Side-chain replacements in a nanobody against a NosL family protein

The target is a NosL family protein from Pseudomonadota, with the sequence: MLTRRRLLIGLGVASLISVTGCGRRDESDLSCSPSPIDSGHDCAVCGMFVSHHPGPKGQVCLRHNRGQLNFCSTRDLFAWLLQPEASAQVAAVYVHDMAKTDWASPSDSAFIDAKSAYFVVGHGRTGAMGATLAPFGQLADAEAFVAEHGGRVLSYSDIDLDTLQNL

Its binding site combines helices, neighbouring loops and a little strand surface, and mixes hydrophobic with charged side chains. The binder is a nanobody, which begins as: EVQLVESGGGLVQPGRSLTLSCAASGFIASLLSIGWYRQAPGKQRELVAAIHWLKTEYADSVKGRFTISRDNAKNSIYLQMNSLRPEDTALYYCARRDPFDPSKASVWGQGTQVTVSS

Here is the predicted structure of the unmutated complex.
């Protein structure tokens, strides 16, 4: 019984392996995870070396194995994400959780999924491009940051052109 | 579709002024790094001026004579060129940085010709 079913699945799956190896495109072909930003990586928007500046960084994993983009600030990350051309090309978005690293030289081990993060805007701290968005994995950490540095908490989907223009 | 369209070029006498315009469509120019470039006959293309957020940058040859600015409501970038010299004769382009190839400036306009001649 199980041997016949595994054999039948094996024959059908062998065809899937061949199909998977030839021209098929889906989310499963993208192995997205955060990757370290080295000293030679430049910002996709402004061209500055990303790791040479304070404040939270951004990273985008592109669809279809086209690699990743690195951003010197969350401001430049969202400046790119808000472009009409960006939405079809993004597989994943990462930002530093600023509760888990320091502001002056953030650790890339602090990267989290930006779509689940809380962002503080209108706060008193500055990043690579001046005023910026401070990301946090937990709402309580975002609220603690607001208590110390001012501002207000947004979700990922709340960030729009007006947000960036009024930072 | 992402486009940049330059206008405002022409034939002018030395010492006169021109304003170049760059109309952007298909993207939000105020959020990105935009520059004016020029290419004279037989020369390599060179950066003239750039704007990114509150920061501006100028080639030494145009400092004090040229001013880059933008109008966010019109999604447009401008180059005010004063005290024009024959050496400023070139095809002028606006361009933005390519987010998929950060090693080169990419999305270019068609260019607008500026000719400074007596």
């Amino acid at each position: 019984m199980l041997t016949r079913r595994r054999l039948l699945i094996g024959l059908g799956v062998a065809s899937l392996i061949s199909v998977t190896g030839c021209g098929r495109r889906d989310e499963s072909d993208l192995s997205c995870s955060p990757s370290p930003i080295d000293s030679g990586h430049d910002c996709a928007v402004c061209g500055m070396f990303v790791s040479h500046h304070p404040g939270p960084k951004g990273q985008v994993c592109l669809r279809h194995n086209r690699g990743q983009l690195n951003f010197c600030s969350t401001r430049d990350l969202f400046a790119w994400l808000l472009q009409p051309e960006a939405s079809a090309q993004v597989a994943a978005v990462y930002v530093h959780d600023m509760a888990k690293t320091d502001w002056a030289s953030p650790s890339d081990s602090a990267f989290i999924d930006a779509k689940s993060a809380y962002f503080v805007v209108g706060h008193g701290r500055t990043g690579a491009m001046g005023a910026t968005l401070a990301p946090f994995g937990q709402l309580a950490d975002a609220e603690a940051f607001v208590a110390e540095h001012g501002g207000r908490v947004l979700s990922y989907s709340d960030i729009d052109l007006d947000t960036l223009q009024n930072l | 579709e992402v486009q940049l369209v330059e206008s405002g070029g022409g034939l002018v006498q030395p010492g006169r002024s021109l304003t170049l315009s760059c109309a952007a469509s298909g993207f939000i120019a105020s959020l990105l790094s935009i520059g004016w470039y020029r290419q004279a006959p037989g020369k390599q293309r060179e950066l003239v001026a750039a704007i990114h957020w509150l920061k501006t940058e100028y080639a030494d040859s145009v400092k004090g004579r040229f001013t880059i600015s933008r109008d966010n409501a019109k999604n447009s970038i401008y180059l005010q060129m004063n005290s024009l010299r024959p050496e400023d004769t070139a095809l002028y382009y606006c361009a933005r940085r390519d987010p998929f190839d950060p090693s080169k400036a990419s999305v270019w306009g068609q260019g607008t010709q500026v000719t400074v001649s007596s």

Residues are numbered sequentially along each chain, not by an antibody scheme. All structures and binding effects are computed predictions, not measurements. Each candidate is made from, and compared with, the template, meaning the best design so far.

The first candidate combines I28→T and L31→D in the binder's CDR1. I28 makes a backbone hydrogen bond to target Q83, while L31 makes one to target R75 and lies against target A79, L82, L161 and L164. Predicted affinity is far lower, and no reliable complex emerges. A carboxylate is probably costly to bury in that hydrophobic patch, although the two replacements cannot be separated.

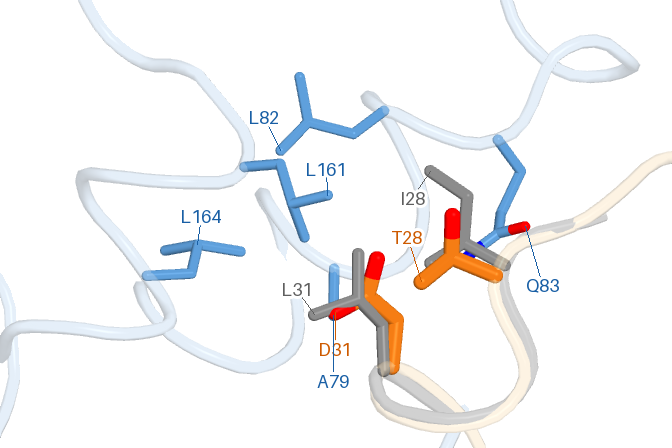
L31→D and I28→T laid onto the template's pose near target A79, Q83 and L164, with old side chains gray, new ones orange and target residues blue. Each close-up shows one of several predicted models, with close polar atoms joined by dashes; some don't hold up in repeat predictions, and the text doesn't count them.

The next pairs L31→M with P99→K in CDR3, where the proline rests on target W80. Predicted affinity falls steeply, leaving the binder's placement uncertain. Either a more flexible chain at 31 or a charge at 99 could be responsible.

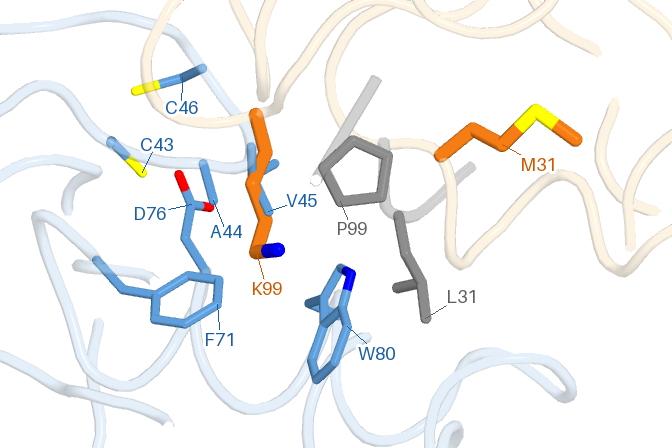
L31→M and P99→K on the template's pose, with target V45, D76 and W80.

L31→Y alone changes the leucine facing the target's helical patch. Predicted affinity is much lower, with no dependable pose. The space probably suits leucine better than a bulky, hydroxyl-bearing ring.

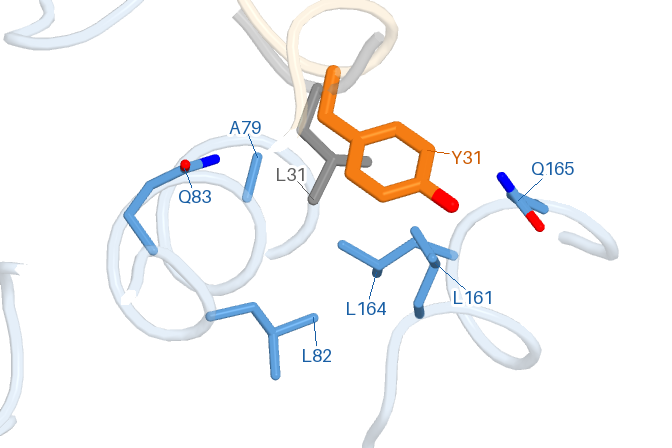
L31→Y on the template's pose, among target A79, L82, L161 and L164.

S33→M and R97→Y come together. S33 only grazes target V45, whereas R97 in CDR3 forms a salt bridge with target D42, hydrogen-bonds to the target's C43 backbone and lies along its V45, C46 and G47. The pair has far lower predicted affinity and no settled binding mode. Loss of arginine's polar contacts is a plausible cause, though methionine may contribute.

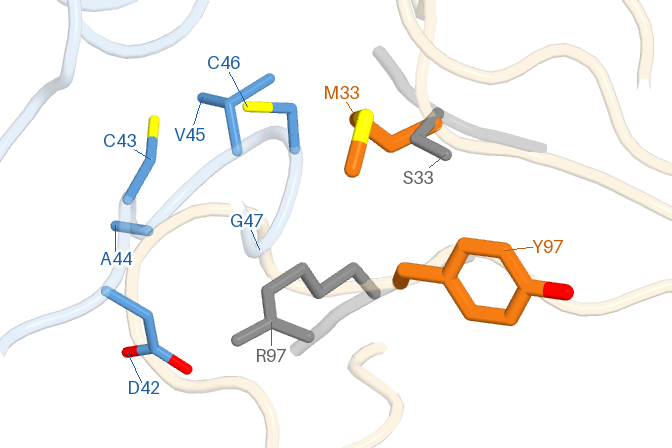
R97→Y and S33→M on the template's pose, beside the target loop from D42 to G47.

R97→G removes the side chain that reaches this loop and changes nothing else. Predicted affinity is again far lower, and the complex is uncertain, suggesting that arginine helps anchor this template.

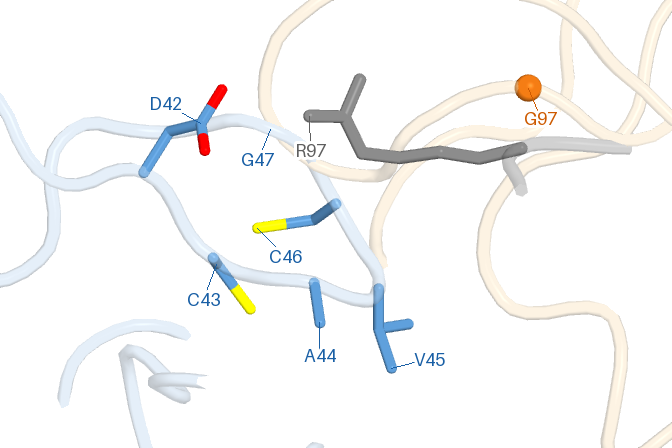
R97→G on the template's pose, with target D42 to G47.

Another candidate carries L32→T and P102→S. L32 contacts target V45 and Q83, while P102 just brushes target D42. A large drop in predicted affinity follows, without a trustworthy structure. Shorter, more polar threonine may cover the valine poorly, but its effect is not isolated.

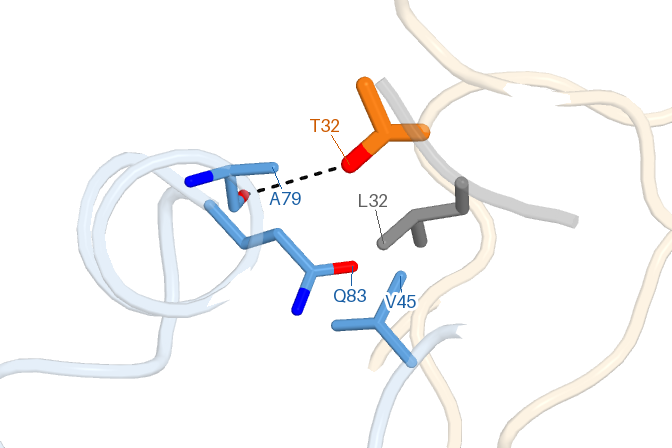
L32→T near target V45, A79 and Q83.

L54→G alters a CDR2 residue that has no lasting contact with the target. Predicted affinity is higher, and this candidate becomes the template. Glycine makes no steady contact either, but binder H52 now packs against target D76. The benefit may be indirect, with a freer backbone letting the loop settle.

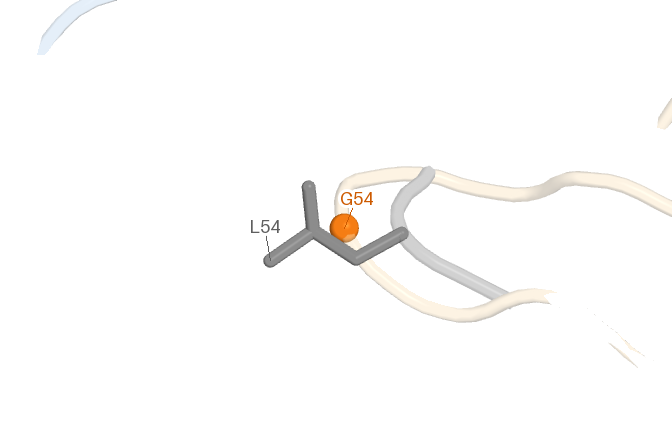
L54→G, with no target residue close enough to draw.

W53→D replaces the adjacent tryptophan, which lies against target R75, A79, M129 and L164 and hydrogen-bonds to target D76. Predicted affinity is far lower, and the binder cannot be placed reliably. Aspartate presumably gives up broad packing while bringing a like charge near that target carboxylate.

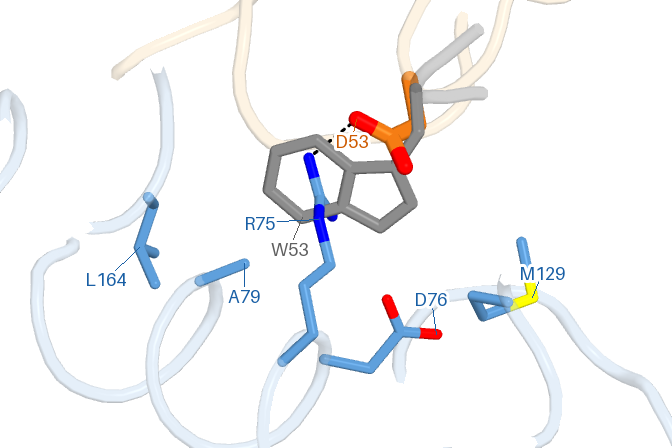
W53→D among target R75, D76, A79, M129 and L164.

I28→N is combined with K55→M. I28 has its backbone bond to target Q83, and K55 in CDR2 skims target A128, M129 and G130. Predicted affinity rises, so both replacements join the template. N28 keeps the backbone bond, and M55 has no steady contact in this model. The contacts do not explain the gain.

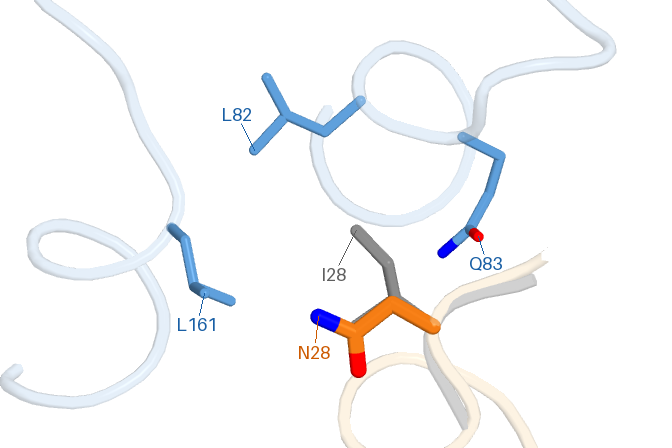
I28→N near target L82, Q83 and L161.

P99→D changes a proline that now touches target L69 and W80. The result is a much lower predicted affinity. D99 makes a backbone-to-backbone hydrogen bond with target A44, but binder L31 loses target L82 and binder R97 loses its bond to target C43. The new bond apparently cannot repay exchanging nonpolar packing for a charge.

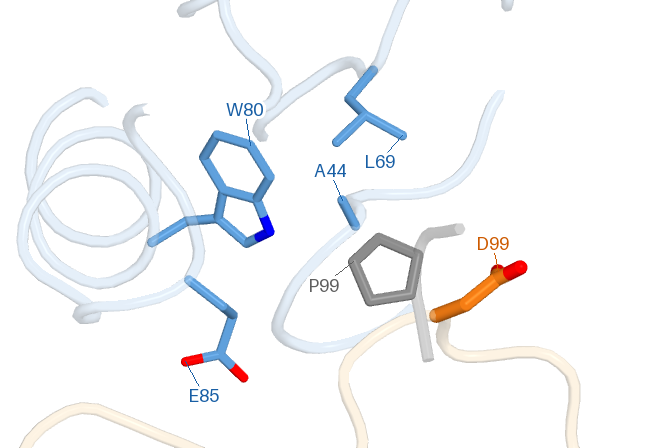
P99→D with target A44, L69, W80 and E85.

S33→V accompanies F100→S. Here S33 touches target C46, and F100 in CDR3 sits against target L62, W80 and Q89. Predicted affinity is lower. V33 retains its predecessor's contact, but S100 holds none. Elsewhere, binder S30 gains a hydrogen bond to target Q165 and binder P99 reaches target A44 and V45, while binder H52 loses target M129 and binder R97 loses its bonds to target D42 and C43. Removal of the aromatic ring is the likelier cause, though it is not tested alone.

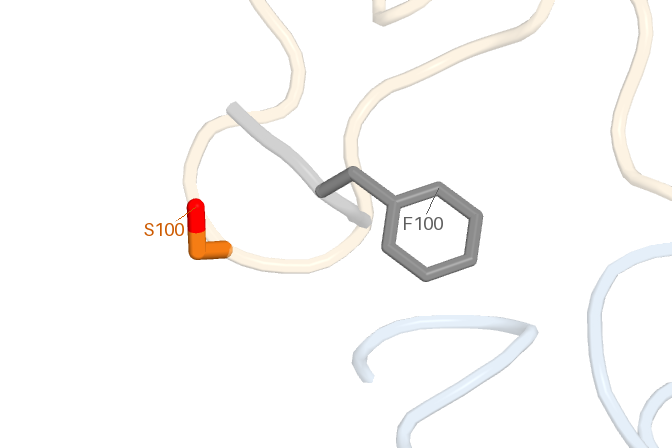
F100→S, with the template laid onto the candidate's pose and no target residue near enough to draw.

R97→S puts a small polar residue in place of the arginine bridging to target D42. Predicted affinity is far lower, with no convincing complex. Serine can form hydrogen bonds, but probably lacks the necessary reach and charge.

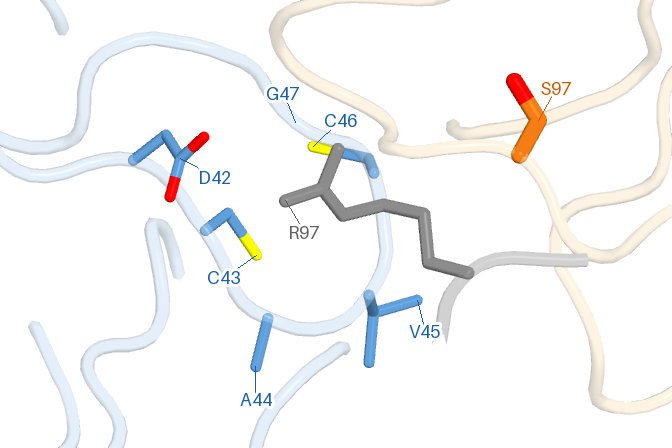
R97→S on the template's pose, alongside target D42 to G47.

L31→I is paired with R96→N, changing both the leucine on the helical patch and a CDR3 arginine that forms a salt bridge with target E85. Predicted affinity drops sharply, and the pose is unresolved. Isoleucine's branching near the backbone, loss of the ion pair, or both may account for this.

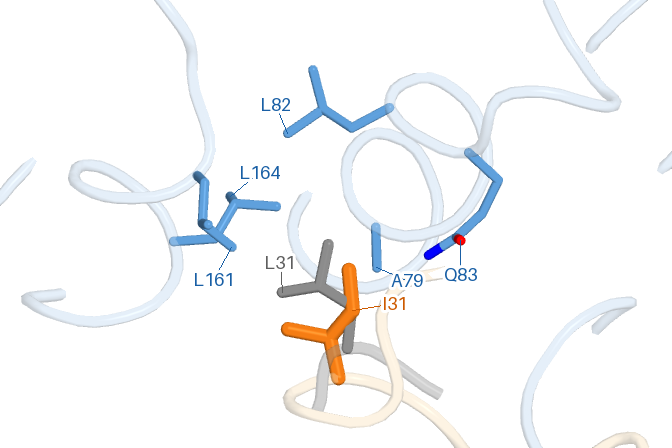
L31→I on the template's pose, facing target A79, L82, L161 and L164.

N28→L comes with H52→D. N28 bonds through the backbone to target Q83, while H52 hydrogen-bonds to target D76 and packs against it and target M129. This candidate has much lower predicted affinity and no secure placement. Since position 28 has already accommodated isoleucine, repulsion between binder D52 and target D76 is the stronger suspect.

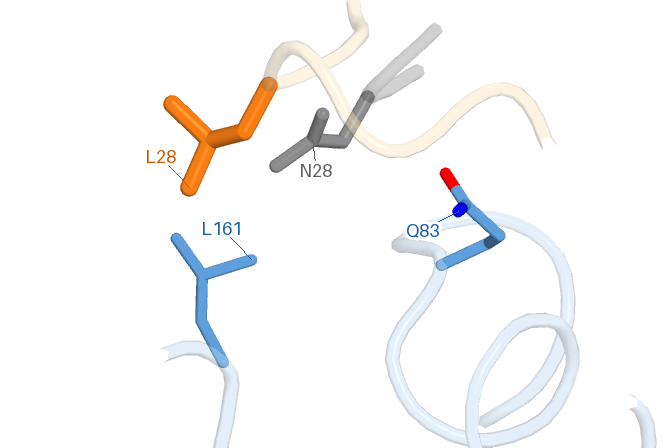
N28→L on the template's pose, near target Q83 and L161.

P99→L exchanges the proline on target L69 and W80 for a longer aliphatic residue. Predicted affinity is higher, and the replacement is carried forward. L99 contacts target W80, Q83 and E85 and makes a backbone hydrogen bond to that tryptophan. Binder S30, F100 and P102 gain contacts with target Q165, A86 and A44 respectively, while binder L31, S33 and H52 lose those with target L82, C46 and M129. Leucine probably helps through its larger nonpolar surface and by lifting proline's backbone constraints.

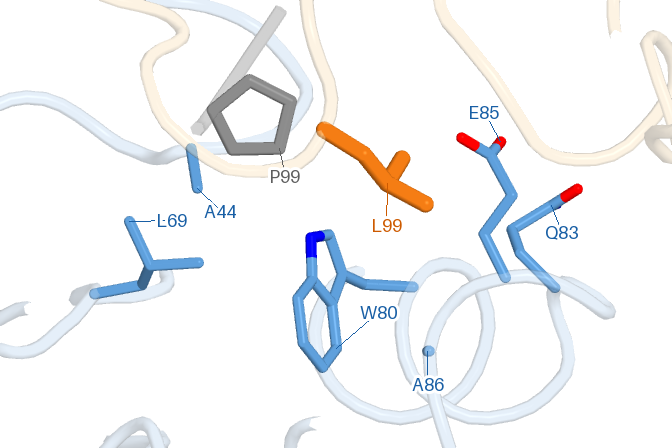
P99→L among target A44, L69, W80, Q83 and E85.

E57→N removes a charge from a CDR2 position that has no persistent target contact. Predicted affinity is essentially unchanged, and the template keeps glutamate. Asparagine also finds no steady partner, which likely explains the indifference.

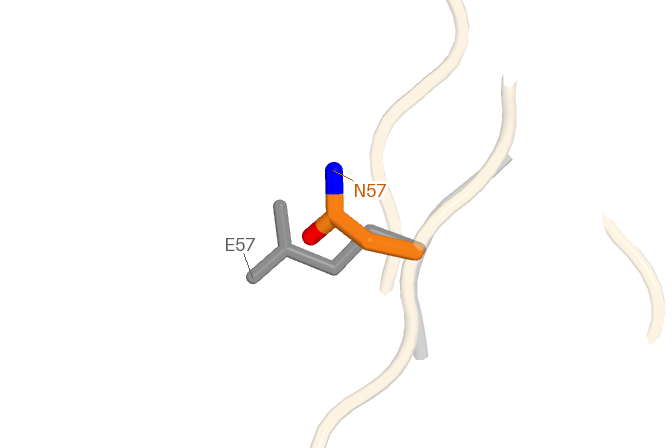
E57→N, with no target residue within drawing distance.

L99→I substitutes an isomer for the leucine on target W80, Q83 and E85. Predicted affinity is lower, so leucine stays. I99 keeps the same partners and backbone bond, and binder R97 gains contact with target C46, but binder F100 loses target L62 and binder P102 loses target L69. The different branching may shift the rest of CDR3.

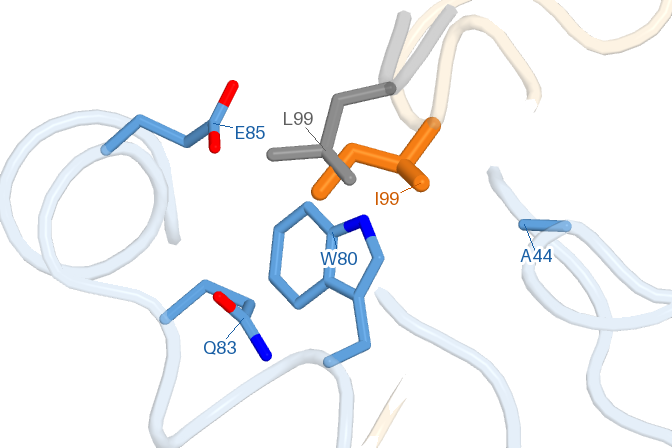
L99→I, with the template laid onto the candidate's pose, near target A44, W80, Q83 and E85.

The best design in the series carries I28→N, L54→G, K55→M and P99→L. Its predicted affinity is far higher than that of the starting nanobody, and its interface is modelled with confidence. Its sequence is: EVQLVESGGGLVQPGRSLTLSCAASGFNASLLSIGWYRQAPGKQRELVAAIHWGMTEYADSVKGRFTISRDNAKNSIYLQMNSLRPEDTALYYCARRDLFDPSKASVWGQGTQVTVSS

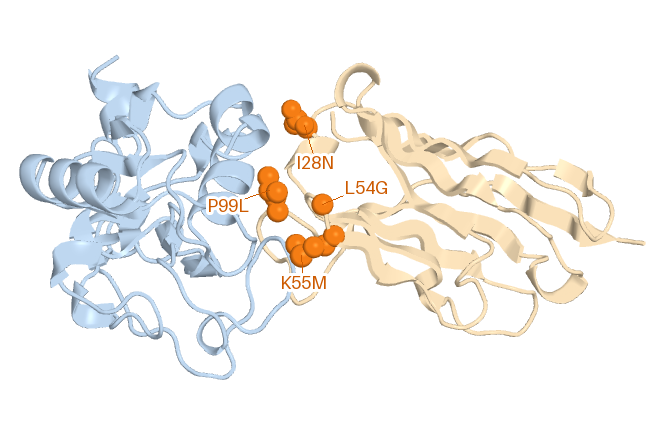
The whole final complex, with the target pale blue, the binder pale orange and side chains that differ from the start as orange spheres.

For this target, the predictions favor closely fitting hydrophobic side chains bordered by polar contacts. In CDR1 they favor leucine at 31 against target A79, L161 and L164, and probably leucine at 32 against target V45 and Q83. In CDR2 they favor tryptophan at 53 and probably histidine at 52, both hydrogen-bonded to target D76, followed by glycine at 54. Binder N28 and M55 are supported only as a pair, with the methionine reaching target M129 in the final model.

In CDR3 the preference is for leucine at 99 and probably phenylalanine at 100 around target W80, with binder R96 paired to target E85. Arginine at 97 is favored over every alternative tried, although its early loop contacts are not among the main ones in the final model. The predictions argue against aspartate at binder positions 53 and 99, and probably 31 and 52, against tyrosine at 31, and against trimming the large contacting side chains. At 99, even the change from leucine to isoleucine lowers predicted affinity, so shape appears to matter as well as hydrophobicity.